# Designing a minibinder for an Acinetobacter DUF2218 protein

A histidine sits amid arginines, lysines and a methionine on a mostly helical surface of the target, a DUF2218 domain-containing protein from Acinetobacter. All complexes here are computer models, so the binding outcomes are predictions rather than measurements.

Target sequence: MKSTADIFTTDAARIAKRLVNHWKHKFEIEQESSSFTIIMPEAWVLLSPQPEHLHVSIEASEEKLSHLEHVVLDHLIRMGQTPLTATWTQV

Starting minibinder, 93 residues: GFDEVVRAFLEQFRGYPRVLRELRRQPRAVRRALRRGQRDVRREVALGRLDDRADYLSFMQEIVMTAADRLGVEDPDDYDDEALERFYRASLR

Computed backbone of the complex, before any changes:
Amino acid sequence: MKSTADIFTTDAARIAKRLVNHWKHKFEIEQESSSFTIIMPEAWVLLSPQPEHLHVSIEASEEKLSHLEHVVLDHLIRMGQTPLTATWTQV
Amino acid sequence: GFDEVVRAFLEQFRGYPRVLRELRRQPRAVRRALRRGQRDVRREVALGRLDDRADYLSFMQEIVMTAADRLGVEDPDDYDDEALERFYRASLR
């Protein structure tokens, strides 16, 4: 099951790099171009920075998806040191 | 000593001479931010939250980026694990 959000920020690349640095010791990180995939047990998180937003895509089981949405947003807020909001669209 | 904490923090910015110059212009603000960070590291260790290497490296990154944001400078794009390790150990002394 998949969920996506666009988080408005002009600091998307820096926030994504901070999160990748923060989690690289716990999870496998794959990079393609300017995007990062964080590979978790039975889930993955895609971070795709753009000039005015950070696009986030999460794939996980239906039971875990909502929790992971909160965990990812909480971490992005910590990495950005600023309030961020996300409206998650489940696909 | 605490001078070692300051040196270990500044080491995080190797390769960023403009940032280092700015940090060296505000030594009291740097020391104040690092006292705060040191207190937080010691608290987390006392609570048993930083026993694992991955945990304390991740936490030390947060200390660096928080201090950088407070001091009005950019933190590094990439964090060196050995430099974070030295910063952690200096903070516990």

That histidine is target H22. The binder meets it with helix 4, while the following loop reaches toward target N21 and K24. Each design changes the reference, meaning the best binder so far.

## E to D at position 62, D to N at position 69

Binder E62 touches target H22 and M79 and pairs with R78, while binder D69 forms salt bridges with target R14 and R18. The predicted effect of these changes is weaker binding, so the starting design stays the reference.

D62 keeps target R78 and hydrogen-bonds to H22 but loses M79, and N69 only touches target Q81. Shorter reach, lost charge or both could be responsible.

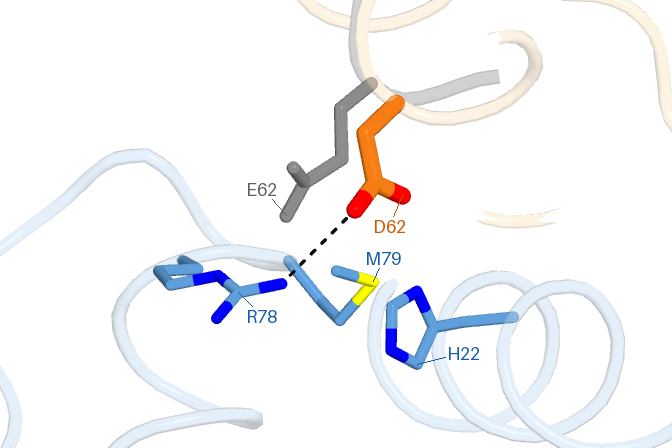
E to D at position 62 beside target H22, R78 and M79, with the old side chain gray, the new one orange and target residues blue. Throughout, dashed lines are the polar contacts of just the one model drawn; only those that persist from model to model count as bonds in the text.

## D to S at position 40, S to A at position 58

Binder D40, in helix 3, has no steady target contact, while S58 rests against target H22 and hydrogen-bonds to its backbone. Following these changes, the binder is expected to bind more tightly, and both carry forward.

A58 still rests on target H22 and bonds to it through its own backbone, and binder Q61 switches from that histidine's backbone to its side chain. S40 stays out of contact, making alanine the likelier contributor, though neither change is tested alone.

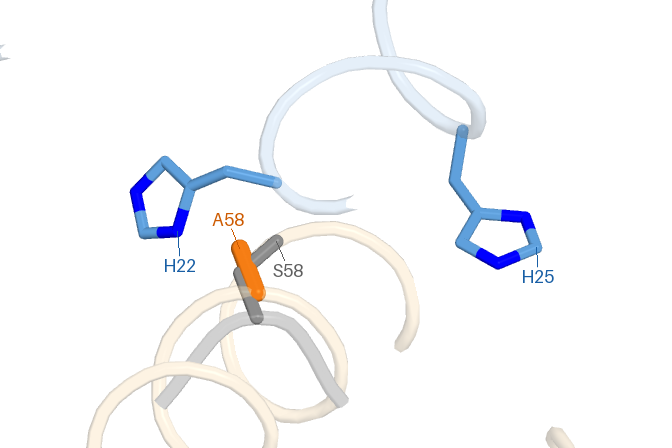
S to A at position 58, with target H22 and H25.

## L to R at position 47, D to A at position 81

Binder L47, in helix 3, makes no lasting contact, and D81, in helix 5, hydrogen-bonds to target H25. Set against the reference, this design has superior computed binding and replaces it.

A81 only grazes target H25 and R47 engages nothing, but binder D78 gains a salt bridge to target K24. The loop may settle more favorably, though the responsible change is unclear.

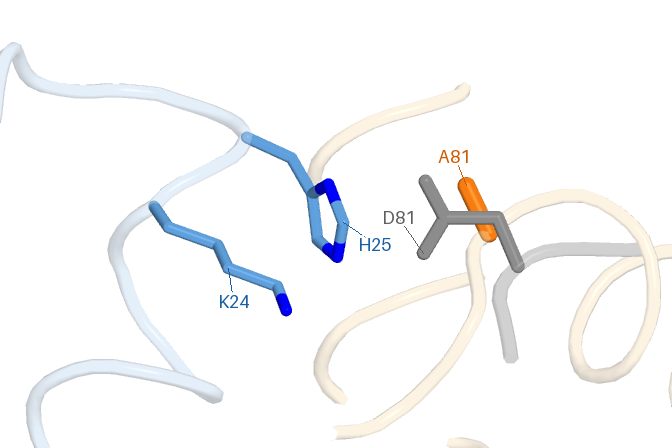
D to A at position 81, with target K24 and H25.

## D to N at position 69, D to L at position 77

Binder D69 pairs with target R14 and R18. In the binder's loop, D77 pairs with target K17 and bonds through its backbone to N21. According to the prediction, this design binds far worse than the reference and is dropped.

No reliable bound arrangement emerges. Removing negative charge opposite such a basic surface is a plausible cause.

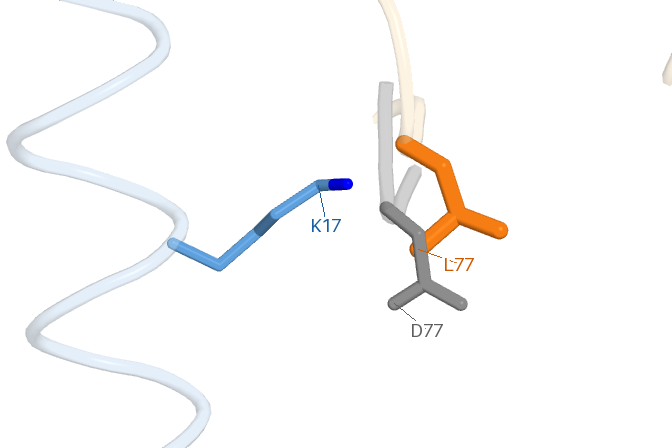
D to L at position 77, with target K17.

## M to L at position 65, S to A at position 91

Binder M65, in helix 4, lies against target R18 and M79, while S91, in the binder's helix 5, has no stable contact. The predicted call is enhanced binding, and this becomes the reference.

L65 keeps those partners and adds target Q81, while A91 remains uninvolved. Binder E62 now also packs against target R78, although D77 loses target K17. Branched, less flexible leucine may fit this patch better, but its effect is not isolated.

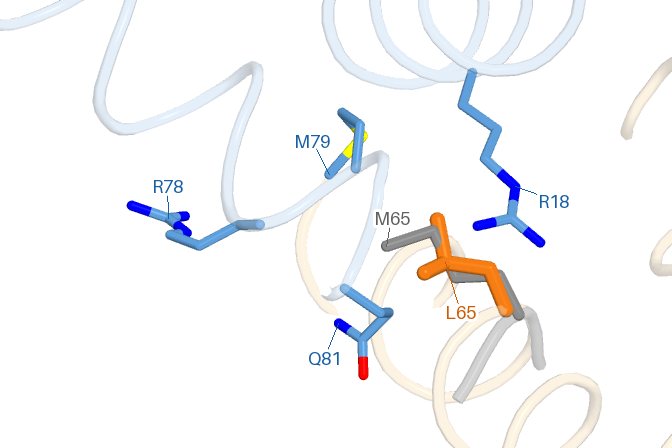
M to L at position 65, with target R18, R78, M79 and Q81.

## D to W at position 55, A to S at position 58

Binder D55 forms a salt bridge with target K26, and A58 sits against target H22. What this pair does to modelled binding is reduce it sharply, so the reference stands.

The binder cannot be placed with confidence. Serine was accommodated in the starting design, so I suspect the bulky, uncharged tryptophan more.

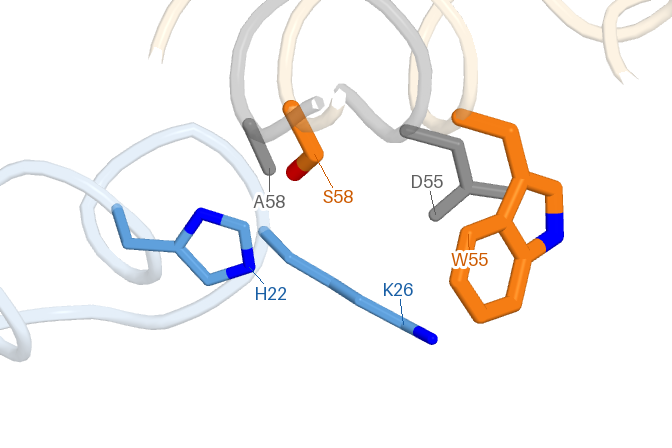
A to S at position 58 and D to W at position 55, with target H22 and K26.

## L to I at position 57, E to L at position 62

Binder L57 leans on target H25, and E62 spans target R78 and M79. With these changes, the binder is predicted to hold far less tightly, and neither is kept.

There is no dependable complex to inspect. Leucine cannot pair with arginine, and beta-branched isoleucine may suit the helix less well.

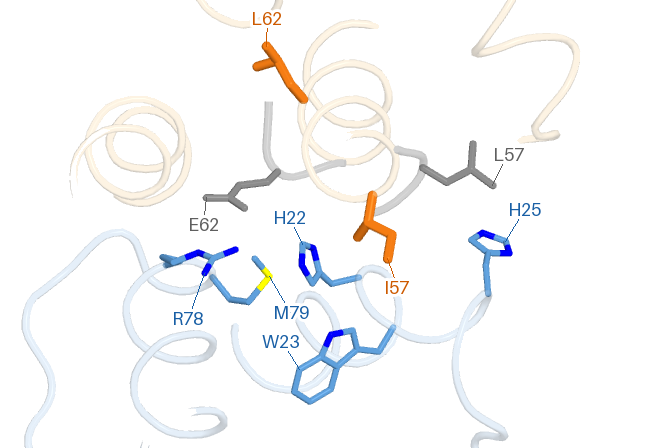
E to L at position 62 and L to I at position 57, laid onto the reference pose, with target H22, W23, H25, R78 and M79.

## Q to D at position 61, L to M at position 65

Binder Q61 hydrogen-bonds to target H22 and the R18 backbone and touches N21, while L65 covers target R18, M79 and Q81. Against the reference, predicted binding is far inferior, so both changes are discarded.

D61 bonds to target H22 and H25 but loses R18 and N21, and M65 loses target Q81. Aspartate is shorter and cannot donate glutamine's hydrogen bonds, which probably contributes.

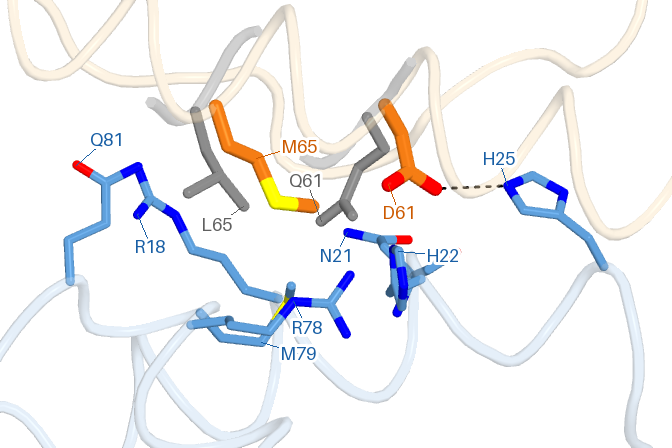
Q to D at position 61 and L to M at position 65, with target R18, N21, H22, H25, R78, M79 and Q81.

## T to Y at position 66, D to A at position 75

Binder T66 hydrogen-bonds to target Q81, and loop residue D75 pairs with target R18. The prediction has this design binding much worse, leaving the reference unchanged.

Y66 finds no steady partner, A75 offers target R18 only a backbone hydrogen bond, and binder Q61 loses target R18 and N21. The disturbance seems to spread beyond the changed positions.

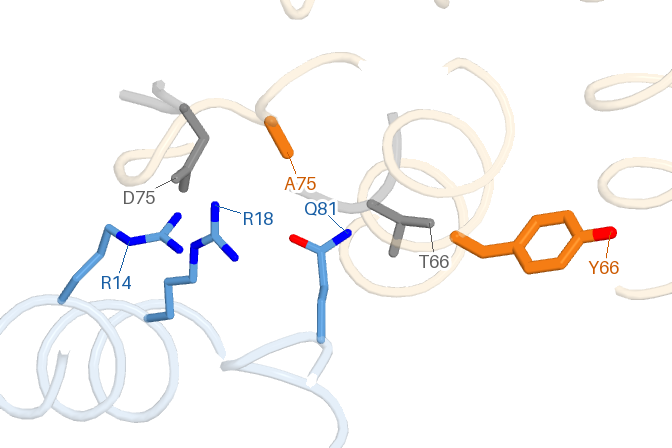
D to A at position 75 and T to Y at position 66, with target R14, R18 and Q81.

## A to S at position 58, Q to S at position 61

Binder A58 and Q61 both engage target H22, with the glutamine also reaching R18 and N21. The computed verdict is greatly reduced binding, and the reference stays.

S58 holds on to target H22, but S61 merely brushes N21 and H22. Serine is probably too short to stand in for glutamine.

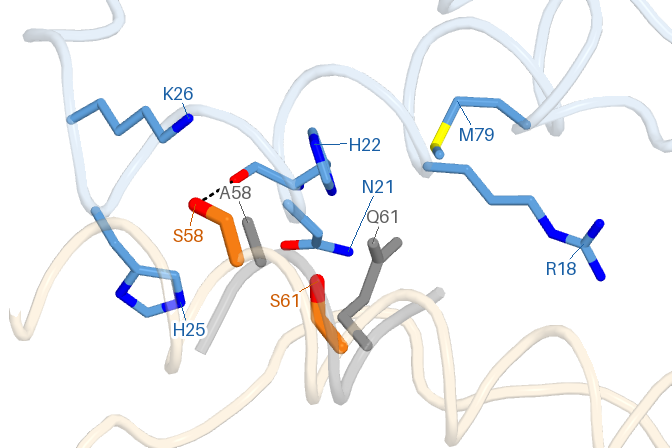
Q to S at position 61 and A to S at position 58, with target R18, N21, H22, H25, K26 and M79.

## A to N at position 58, L to Q at position 65

Binder A58 contacts target H22, and L65 lies across target R18, M79 and Q81. The modelled effect is a large drop in binding, so neither change carries forward.

N58 still engages target H22, but Q65 retains only target R18. Binder A54 also loses target H25, and D55 loses target K26. A polar amide may suit the methionine patch poorly, and extra bulk at position 58 may shift the helix.

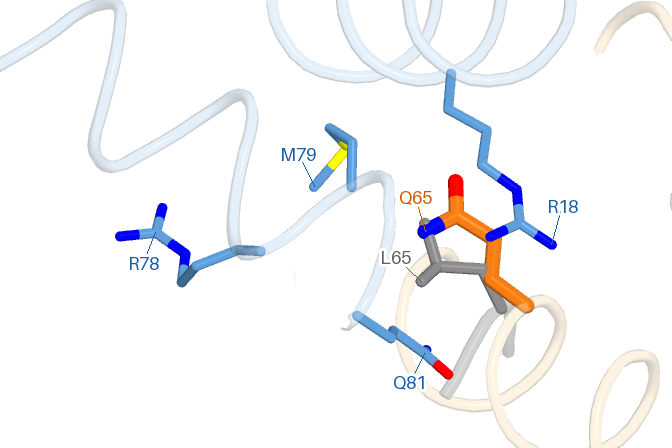
L to Q at position 65, with target R18, R78, M79 and Q81.

## L to D at position 57, Y to F at position 79

Binder L57 touches target H25, while binder Y79 rests on target N21 and bonds through its backbone to K24. After these changes, binding is expected to be far weaker, and the design is set aside.

Its placement is uncertain. Phenylalanine preserves the ring, so putting a charge at leucine's packing position looks the likelier problem.

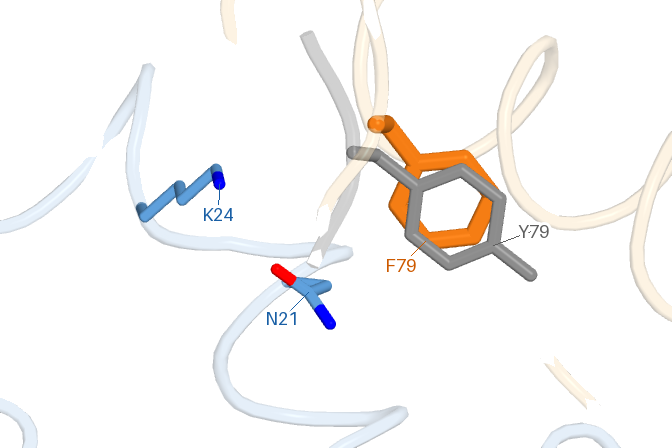
Y to F at position 79, overlaid on the reference pose, with target N21 and K24.

## E to N at position 62, D to S at position 75

Binder E62 and D75 pair with target R78 and R18, respectively. Compared with the reference, computed binding proves much poorer, and neither change is retained.

No convincing complex forms, plausibly because neutral side chains cannot replace those salt bridges.

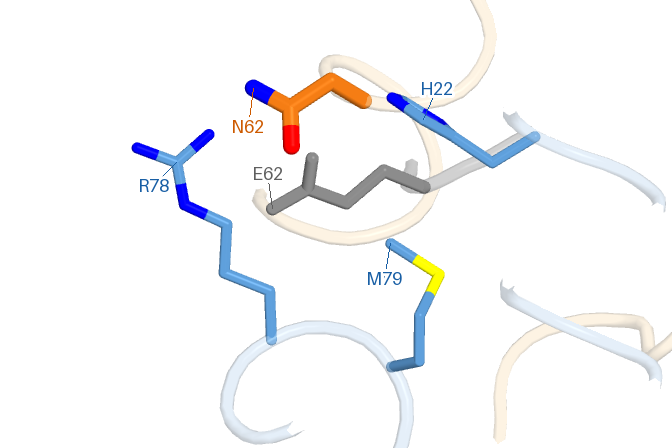
E to N at position 62, with target H22, R78 and M79.

## D to N at position 55, D to T at position 78

Binder D55 and D78 pair with target K26 and K24, respectively. By the prediction, this design binds far worse, so the reference holds.

The bound geometry is unresolved. Both replacements are close to aspartate in size, which points toward lost charge as the cause.

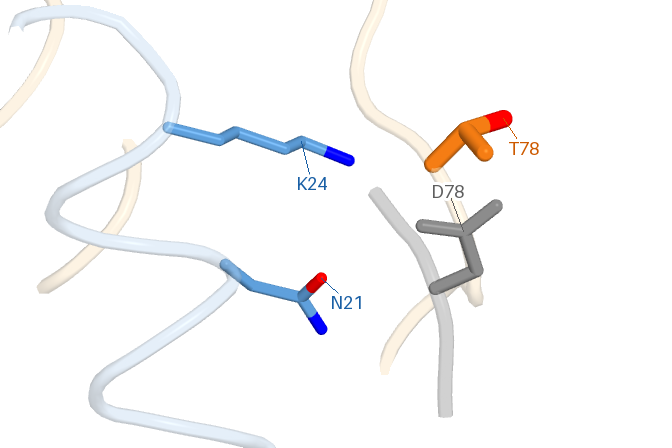
D to T at position 78, with target N21 and K24.

## A to F at position 54, D to E at position 69

Binder A54 nestles against target H25 and K26, and D69 bridges target R14 and R18. The predicted call is a steep loss of binding, and both changes are dropped.

The model is too uncertain to supply contacts. Charge is preserved, so crowding by phenylalanine or glutamate's extra length may be to blame.

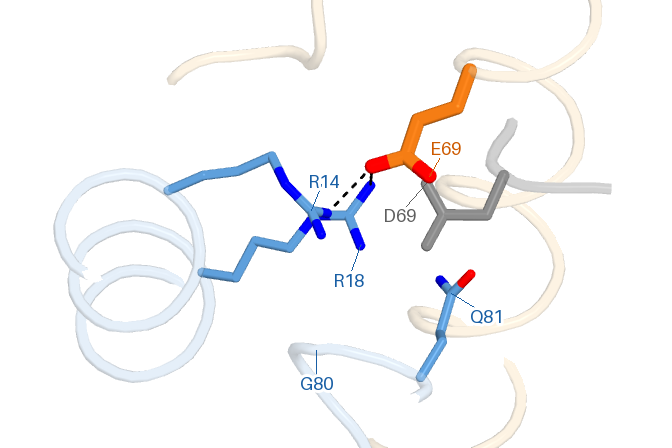
D to E at position 69, with target R14, R18, G80 and Q81.

## A to P at position 54, D to V at position 69

Near opposite ends of binder helix 4, A54 meets target H25 and K26, and D69 meets target R14 and R18. These changes cut predicted binding severely, so the reference remains.

No trustworthy pose results. Proline may distort the helix, and valine offers the arginines no charge.

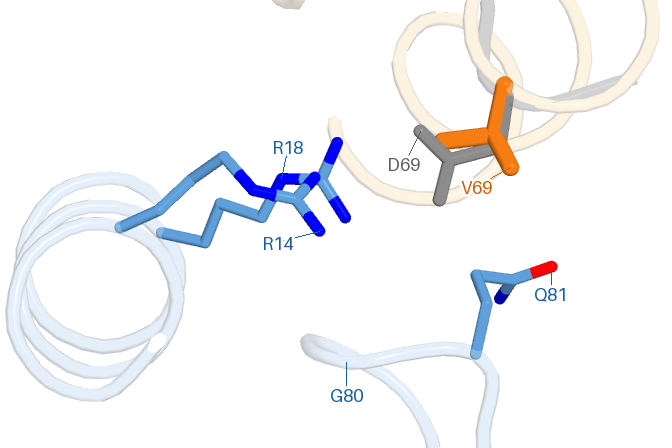
D to V at position 69, placed on the reference pose, with target R14, R18, G80 and Q81.

## E to S at position 62, D to L at position 77

Binder E62 engages target R78 and M79, while D77 bonds through its backbone to target N21. So changed, the binder is expected to bind much less tightly, and the design is not kept.

It finds no well-defined position on the target. Serine's lack of charge and reach could explain that, though leucine may also unsettle the loop.

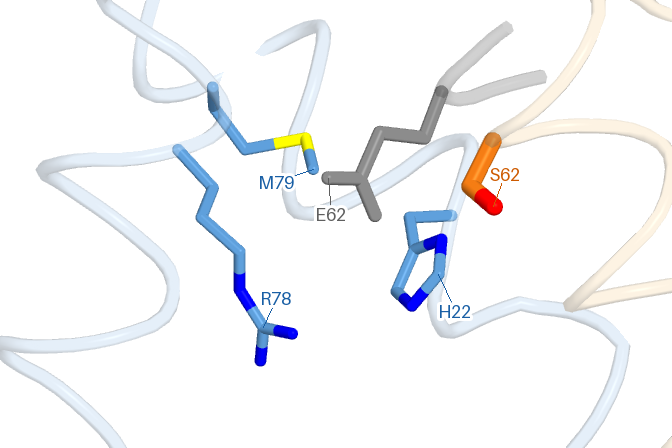
E to S at position 62, with target H22, R78 and M79.

## The best design and what this target wants

The best design emerges from M to L at position 65 and S to A at position 91, and it also carries S40, R47, A58 and A81. Its predicted binding is far better than the starting design's, with a confidently modelled interface.

Final sequence: GFDEVVRAFLEQFRGYPRVLRELRRQPRAVRRALRRGQRSVRREVARGRLDDRADYLAFMQEIVLTAADRLGVEDPDDYDAEALERFYRAALR

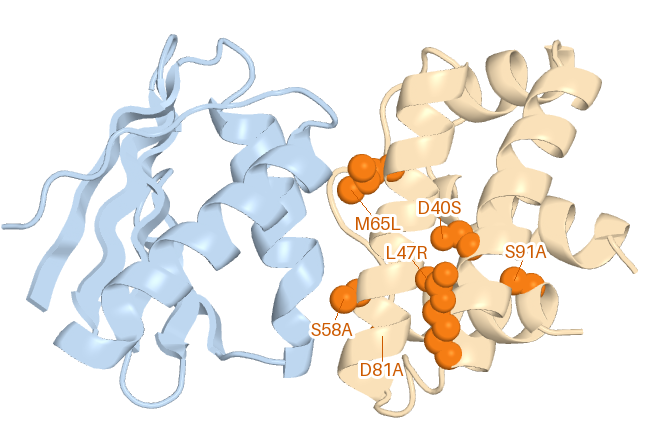
The whole final complex, with the target pale blue, the binder pale orange and side chains that differ from the start as orange spheres.

The predictions favor a helix that fits closely around target H22, with a small alanine at binder position 58 and a long, hydrogen-bonding glutamine at 61. Binder A54 and L57 supply nonpolar packing at target H25, L65 covers target M79, and T66 bonds to target Q81. In the loop, binder D77 and Y79 use their backbones to hold target N21 and K24.

They also favor acids opposite the target's basic residues: binder D55 for K26, E62 for R78, D69 for R14 and R18, D75 for R18, and D78 for K24. Acids without a salt bridge to the target, as at binder positions 40 and 81, appear dispensable.

Because the changes come in pairs, each preference is an inference. Still, the predictions argue against neutralizing the paired acids, shortening position 61, making 57 or 65 polar, or putting bulky aromatics at 54, 55 or 66.